The target is a small, cysteine-rich protein containing a DUF1272 domain. Its site combines a helical stretch from Glu37 to Lys39 and Leu40, the loop that follows through Gly48, nearby Phe27, and a C-terminal segment ending at Cys78.

Target sequence: MLELRPNCECCDCDLPPDASHARICSFECTFCAACSEQKLGGLCPNCGGELLARPRRPASKLTDNPASTVRVNTPEGC

The binder is a 121-residue nanobody, numbered sequentially along its chain rather than by an antibody convention.

Starting sequence: EVQLVESGGGLVQPGGSLRLSCAASGRTDSIFRTGWFRQAPGKGRELVASIILLNDHTYYPDSVEGRFTISRDNAKRMVYLQMNSLRAEDTAVYYCAAKDASDYRPGFDYWGQGTQVTVSS

The predicted pose of the binder on its target:
């Protein structure tokens, strides 16, 4: 199941499950659009793959399929 | 395995310039991103420049923007940091770091031993 991580790994800003500005790579590393454009050039700093808009989980599905609460913040990796 | 060796550090007066070099050896074919970090005594390590080798995208924090320039020479397996208009607060150990595409965990995978830069009159 796609993991909806709660924050940008670079700047630690919140990325709730309905955020329109969350970006992910194929390994689900998660960044905000600002960091993706400014720091990362549209590429995941961990795998080198593309960063694309994260699909939003429909609200009716979140109760039984909740977003992740595990924060990852690695400013030295950005 | 990749080894990184920094050179070019030293003592310089305020307003001066230094060029740091990072020589990479070993299995460098899968390195896709390099960066320069610095660490002053008693402080955390901070990124001062990065370059994505796939497309030459560069990033600099505000503290060094306009003064520092990262560049590379693929033929020599070298990454450089040109540091201009140096200030006392730039005094630190400078580290070269590299990210390997084969390891997708957060953070850089390889680090050099560091080179000291001291800006003092």

Every structure and binding outcome here comes from computation, not from experiment. Each mutant is made from, and compared with, the current lead, initially the starting design. All replacements are in the binder.

The first mutant, Y59F/R105K, leaves predicted affinity essentially unchanged. In CDR2, Phe59 lies against target Lys39 just as tyrosine does, so the hydroxyl appears dispensable. In CDR3, position 105 only grazes target Asn46 with either basic side chain. The starting design remains the lead.

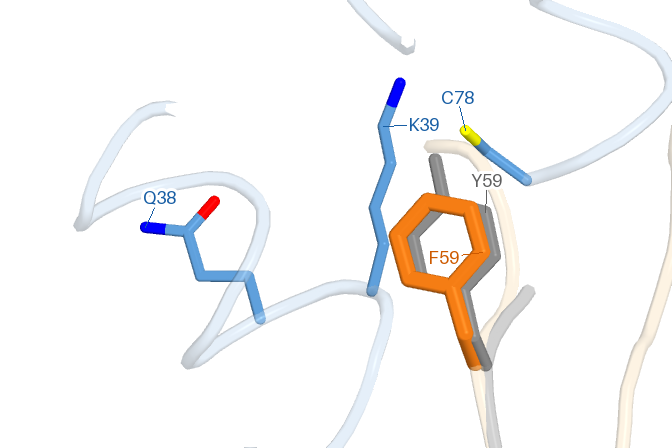
Y59F near target Gln38, Lys39 and Cys78, with the old side chain gray, the new one orange and target residues blue. In every panel, a dashed line is a polar contact in that particular model; the text follows the consensus of the predictions, so the two can differ.

With H57F/R105K, predicted binding is stronger. His57 in CDR2 hydrogen-bonds to the backbone of target Gln38 and rests on Gly41. Phenylalanine gives up the bond but adds target Leu40, a plausible partner for a nonpolar ring. Lys105 stays peripheral, while binder Ile52 and Leu54 lose contact with target Leu40 and Leu43, respectively. The contacts point toward position 57, although it is not tested alone. Both replacements enter the current lead.

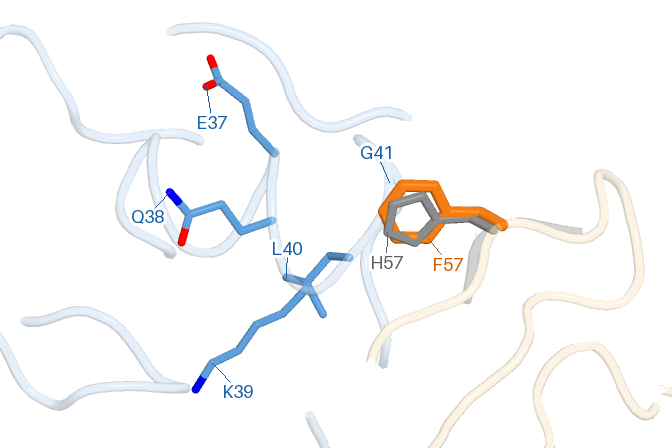
H57F beside target residues Glu37 through Gly41.

Y104L/F108T, both in CDR3, ranks lower and is set aside. Leu104 retains the tyrosine's contacts with target Phe27 and Cys47 but not Asn46. Phe108 covers target Glu76 and Gly77, whereas the smaller threonine finds no lasting partner. The salt bridge from framework Arg45 to Glu76 also disappears. A looser hold on the target's C-terminal segment may outweigh the contact that binder Phe57 gains with Gln38.

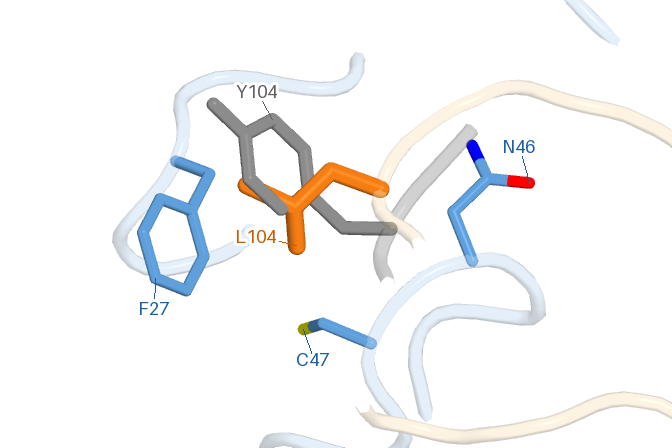
Y104L with target Phe27, Asn46 and Cys47.

For R33L/D103T, predicted affinity is far lower, and no reliable complex emerges. In the lead, Arg33 of CDR1 lies against target Pro45 and hydrogen-bonds to the Gly77 backbone, a bond leucine's side chain cannot make. Asp103 in CDR3 only brushes target Asn46 and Cys47, though it could influence the shape of its own loop.

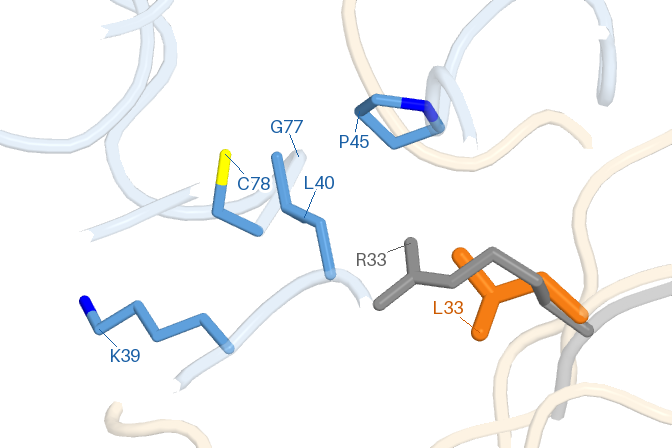
R33L near target Pro45, Gly77 and Cys78.

The mutant F32L/Y59L ranks much lower, with no dependable binding geometry. In the lead, Phe32 of CDR1 spreads over the target loop from Pro45 to Gly48, and Tyr59 meets target Gln38 and Lys39. Leucine preserves hydrophobicity but lacks a flat face, so the loss of either ring, or both, could be responsible.

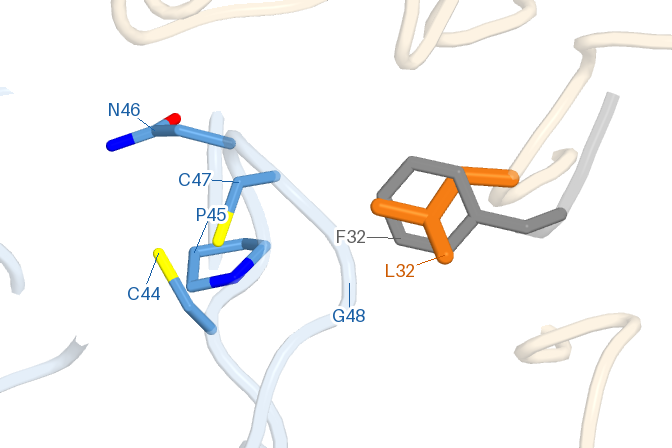
F32L at the target loop from Cys44 to Gly48.

Predicted binding is far weaker for F57L/D103G, and the model cannot place the binder with confidence. The mutant removes the ring lying on target Leu40 and Gly41 and puts flexible glycine at the interface's edge. Poorer coverage and a looser CDR3 are both possible causes. The lead stands.

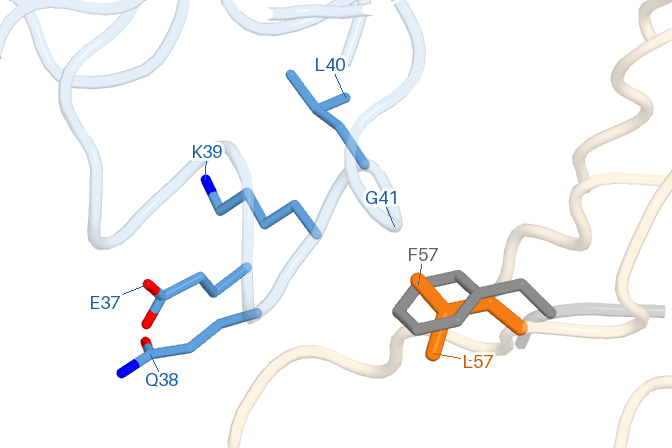
F57L beside target residues Glu37 through Gly41.

Y59W/Y104I has higher predicted affinity. Trp59 keeps target Lys39, whose long side chain can lie along an indole ring, while contact with Gln38 passes to binder Phe57. Ile104 keeps the hydrophobic target residues Phe27 and Cys47 and relinquishes polar Asn46. Binder Arg33 also leaves target Pro45. A better fit of shapes is plausible, but the contacts alone do not explain the gain. The pair is carried forward.

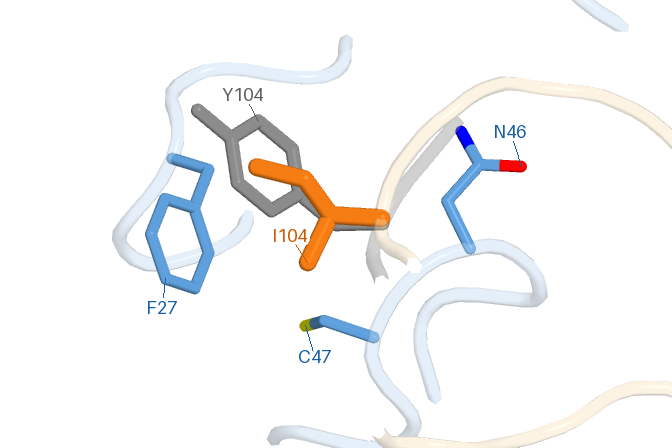
Y104I with target Phe27, Asn46 and Cys47.

The adjacent CDR3 replacements P106S/G107T give weaker predicted binding and are dropped. Pro106 touches target Asn46 and Thr74, but serine keeps only Thr74. Threonine at 107 loses the glycine's faint contacts with Asn46, Thr74 and Gly77. Proline and glycine both have distinctive backbone preferences, so the loop may fit less well, even though binder Lys99 gains target Pro45.

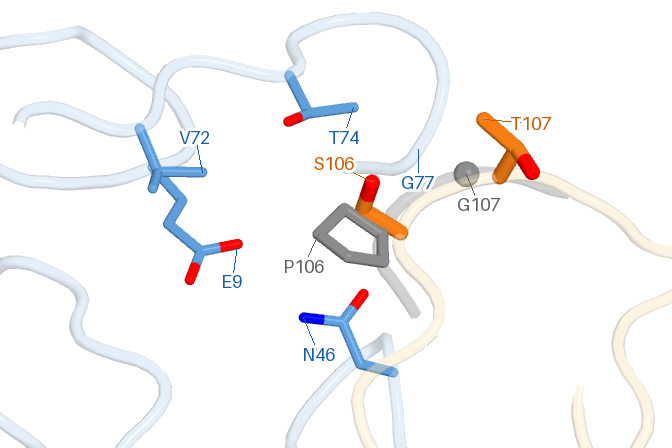
P106S/G107T near target Asn46, Val72, Thr74 and Gly77.

I52L, in CDR2, ranks about level with the current lead. Both isomers touch target Leu43, and moving the branch point adds no new partner. Isoleucine is retained.

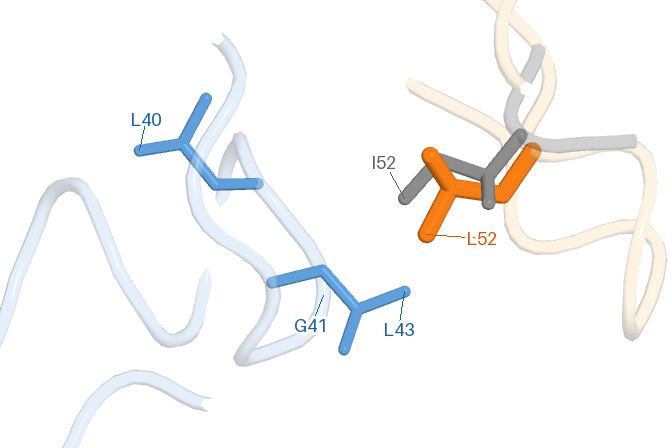
I52L near target Leu40, Gly41 and Leu43.

Predicted affinity is much lower with R33K/W59Y. In the current lead, Arg33 rests on target Cys78 and hydrogen-bonds to the backbones of Gly77 and Cys78. Lysine keeps only the bond to Cys78, while Tyr59 still meets target Lys39. Binder Arg45 loses target Glu76, salt bridge included, and binder Pro106 loses Asn46. The disturbance thus extends beyond the replaced residues, despite their conservative chemistry.

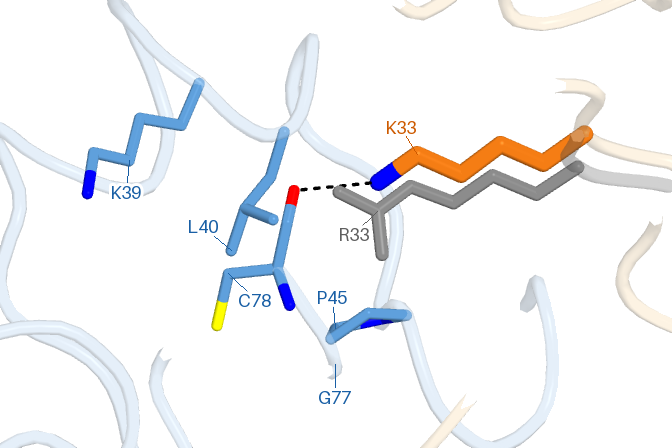
R33K near target Pro45, Gly77 and Cys78.

I104Y/P106L ranks lower and is not kept. Tyr104 touches target Phe27 but loses the isoleucine's contact with Cys47. Leu106 retains target Thr74 and trades Asn46 for Val72, while binder Phe32 picks up Asn46. CDR3 seems to engage the target's central loop less well, and the new hydrophobic contact apparently does not compensate.

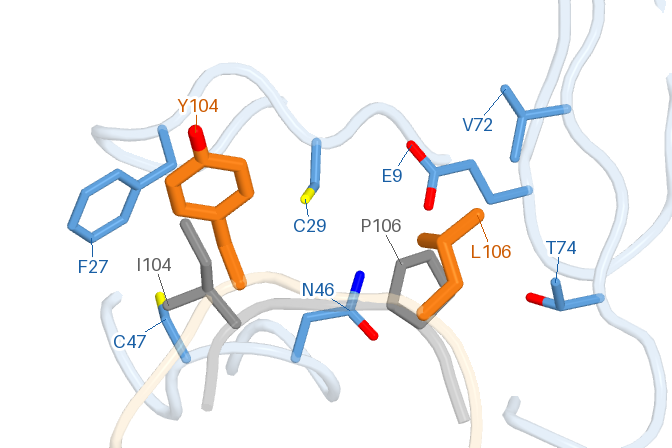
I104Y/P106L near target Phe27, Asn46, Cys47, Val72 and Thr74.

With F32S/D103G, predicted binding is weaker. Serine makes no sustained contact where phenylalanine covers target Pro45, Cys47 and Gly48, and neighboring binder Arg33 loses its bond to the Cys78 backbone. Position 103 remains marginal, with glycine grazing target Asn46 and Cys47. Lost ring packing is a likely contributor, consistent with the earlier mutant containing F32L.

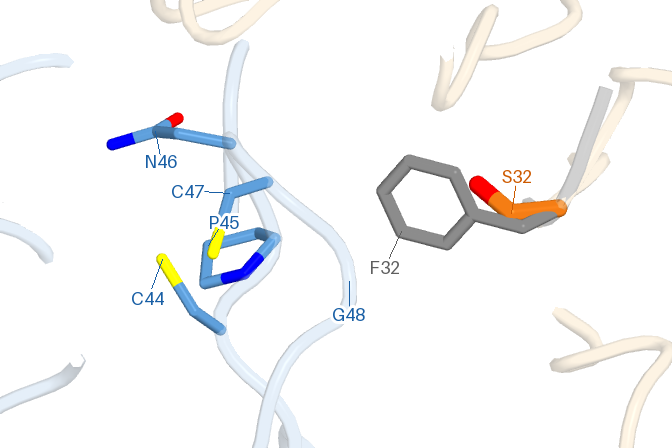
F32S at the target loop from Cys44 to Gly48.

R33G/F57Q ranks far below the current lead and yields no credible docked structure. Glycine removes the side chain that bonds to the target's C-terminus, and glutamine substitutes a flexible amide for the ring spanning target Gln38 to Gly41. Separate parts of the interface change together, so their contributions cannot be distinguished.

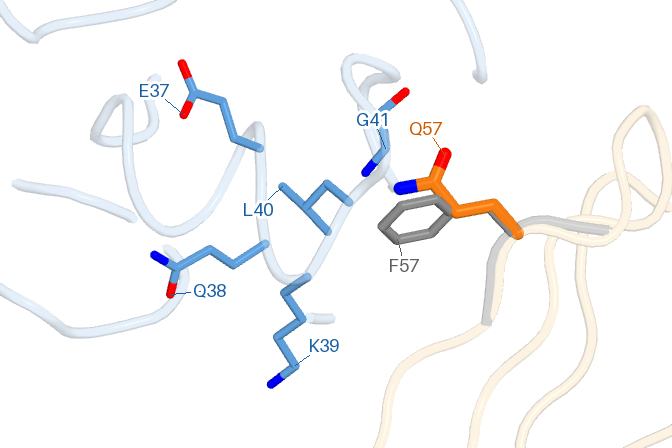
F57Q beside target Glu37 through Gly41, with the mutant superimposed on the lead's pose.

For R33L/D103N, predicted affinity is again far lower, and the binder's placement is uncertain. Asparagine is a mild replacement for an aspartate that scarcely reaches target Asn46. Both mutants containing R33L fare similarly, which casts suspicion on the missing backbone hydrogen bonds, though each also loses Asp103.

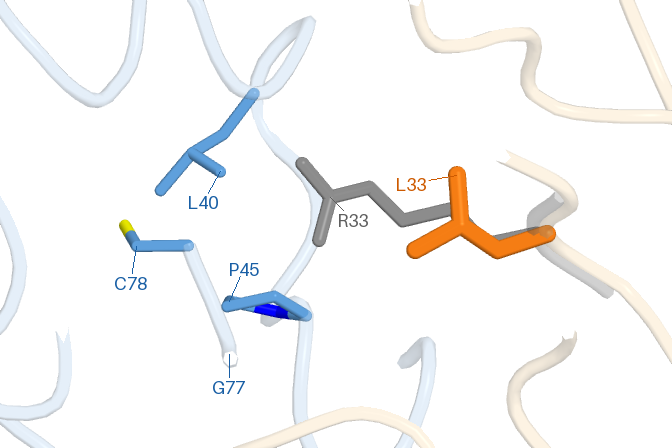
R33L near target Pro45, Gly77 and Cys78, with the mutant overlaid on the lead's pose.

R33F/P106N gives much weaker predicted binding. Phe33 settles on target Pro45 and forms neither of the arginine's hydrogen bonds. Asn106 keeps target Thr74 but loses Asn46. Elsewhere, binder Ile52 and Leu54 regain target Leu40 and Leu43, and binder Lys99 exchanges its Asn46 contact for a bond to the Pro45 backbone. These rearrangements do not appear to make up for what is lost.

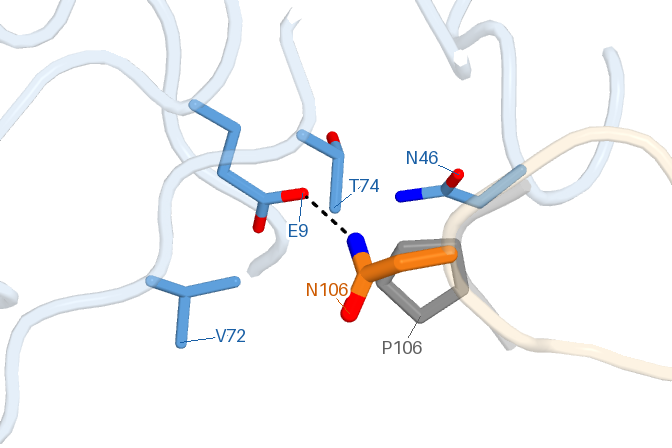
P106N near target Glu9, Asn46, Val72 and Thr74.

R33K on its own ranks lower, so arginine stays. Lysine again bonds only to the target Cys78 backbone, and binder Arg45 again loses Glu76. Positive charge is therefore not sufficient. Arginine's broad guanidinium group probably bridges Gly77 and Cys78 and steadies that segment for the salt bridge. The drop is smaller than with R33K/W59Y, suggesting that Trp59 helps, at least when residue 33 is lysine.

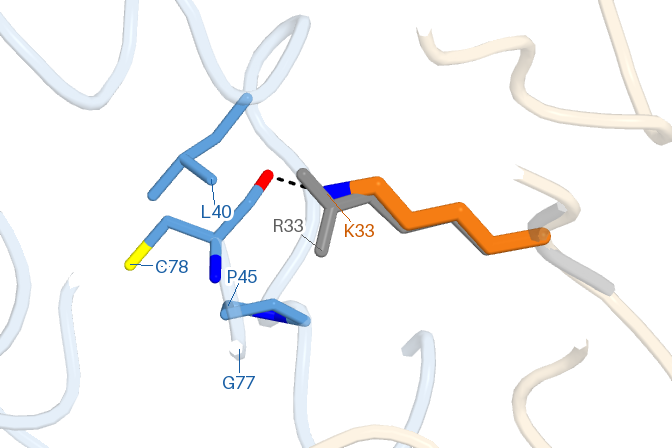
R33K near target Leu40, Pro45, Gly77 and Cys78.

With I52F, predicted affinity is higher. Isoleucine touches only target Leu43, whereas phenylalanine also reaches Leu40, Cys44 and Pro45, and binder Phe32 regains Asn46. Since leucine makes no appreciable difference here, the benefit probably comes from a larger, flat side chain covering more of this hydrophobic patch. The replacement is kept.

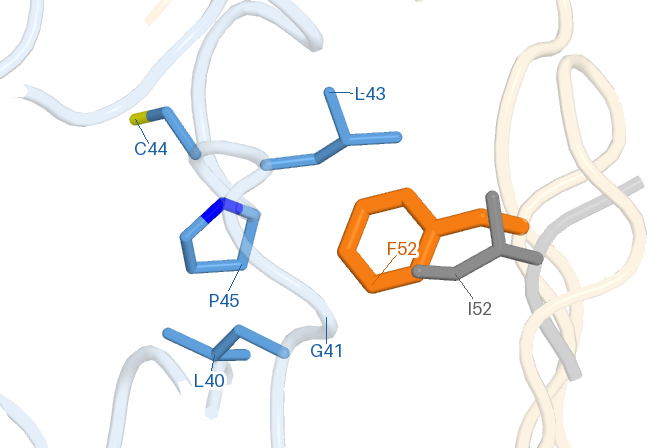
I52F with target Leu40, Gly41, Leu43, Cys44 and Pro45.

This mutant is the best design overall, carrying I52F/H57F/Y59W/Y104I/R105K. Its predicted binding is far stronger than that of the starting design, and its interface is modelled with confidence.

Final sequence: EVQLVESGGGLVQPGGSLRLSCAASGRTDSIFRTGWFRQAPGKGRELVASIFLLNDFTWYPDSVEGRFTISRDNAKRMVYLQMNSLRAEDTAVYYCAAKDASDIKPGFDYWGQGTQVTVSS

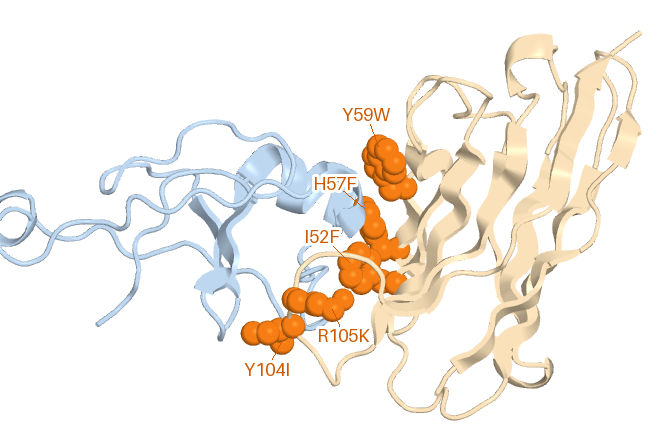
The final complex, with the target pale blue, the binder pale orange and side chains that differ from the start shown as orange spheres.

Against this target, the predictions favor aromatic coverage of the helix and central loop, combined with a polar hold on the C-terminus. Binder Phe52 covers the hydrophobic patch of target Leu40, Leu43, Cys44 and Pro45, Phe32 lies across Pro45 to Gly48, Phe57 spans Gln38 to Gly41, and Trp59 meets Lys39. At the target's C-terminus, binder Arg33 bonds to the Gly77 and Cys78 backbone, while Arg45 pairs with Glu76, flanked by Phe37 and Phe108. In CDR3, the favored combination places aliphatic Ile104 against target Phe27 and Cys47, Pro106 against Asn46 and Thr74, and Lys99 against Asn46.

Position 105 appears to accept either basic residue. The predictions argue against replacing Arg33, even with lysine, against exchanging the rings at 32, 57, 59 or 108 for smaller nonaromatic side chains, and against altering the Pro106–Gly107 segment. Most of these cautions rest on paired replacements, and only the preferences for Arg33 and Phe52 are shown by single replacements.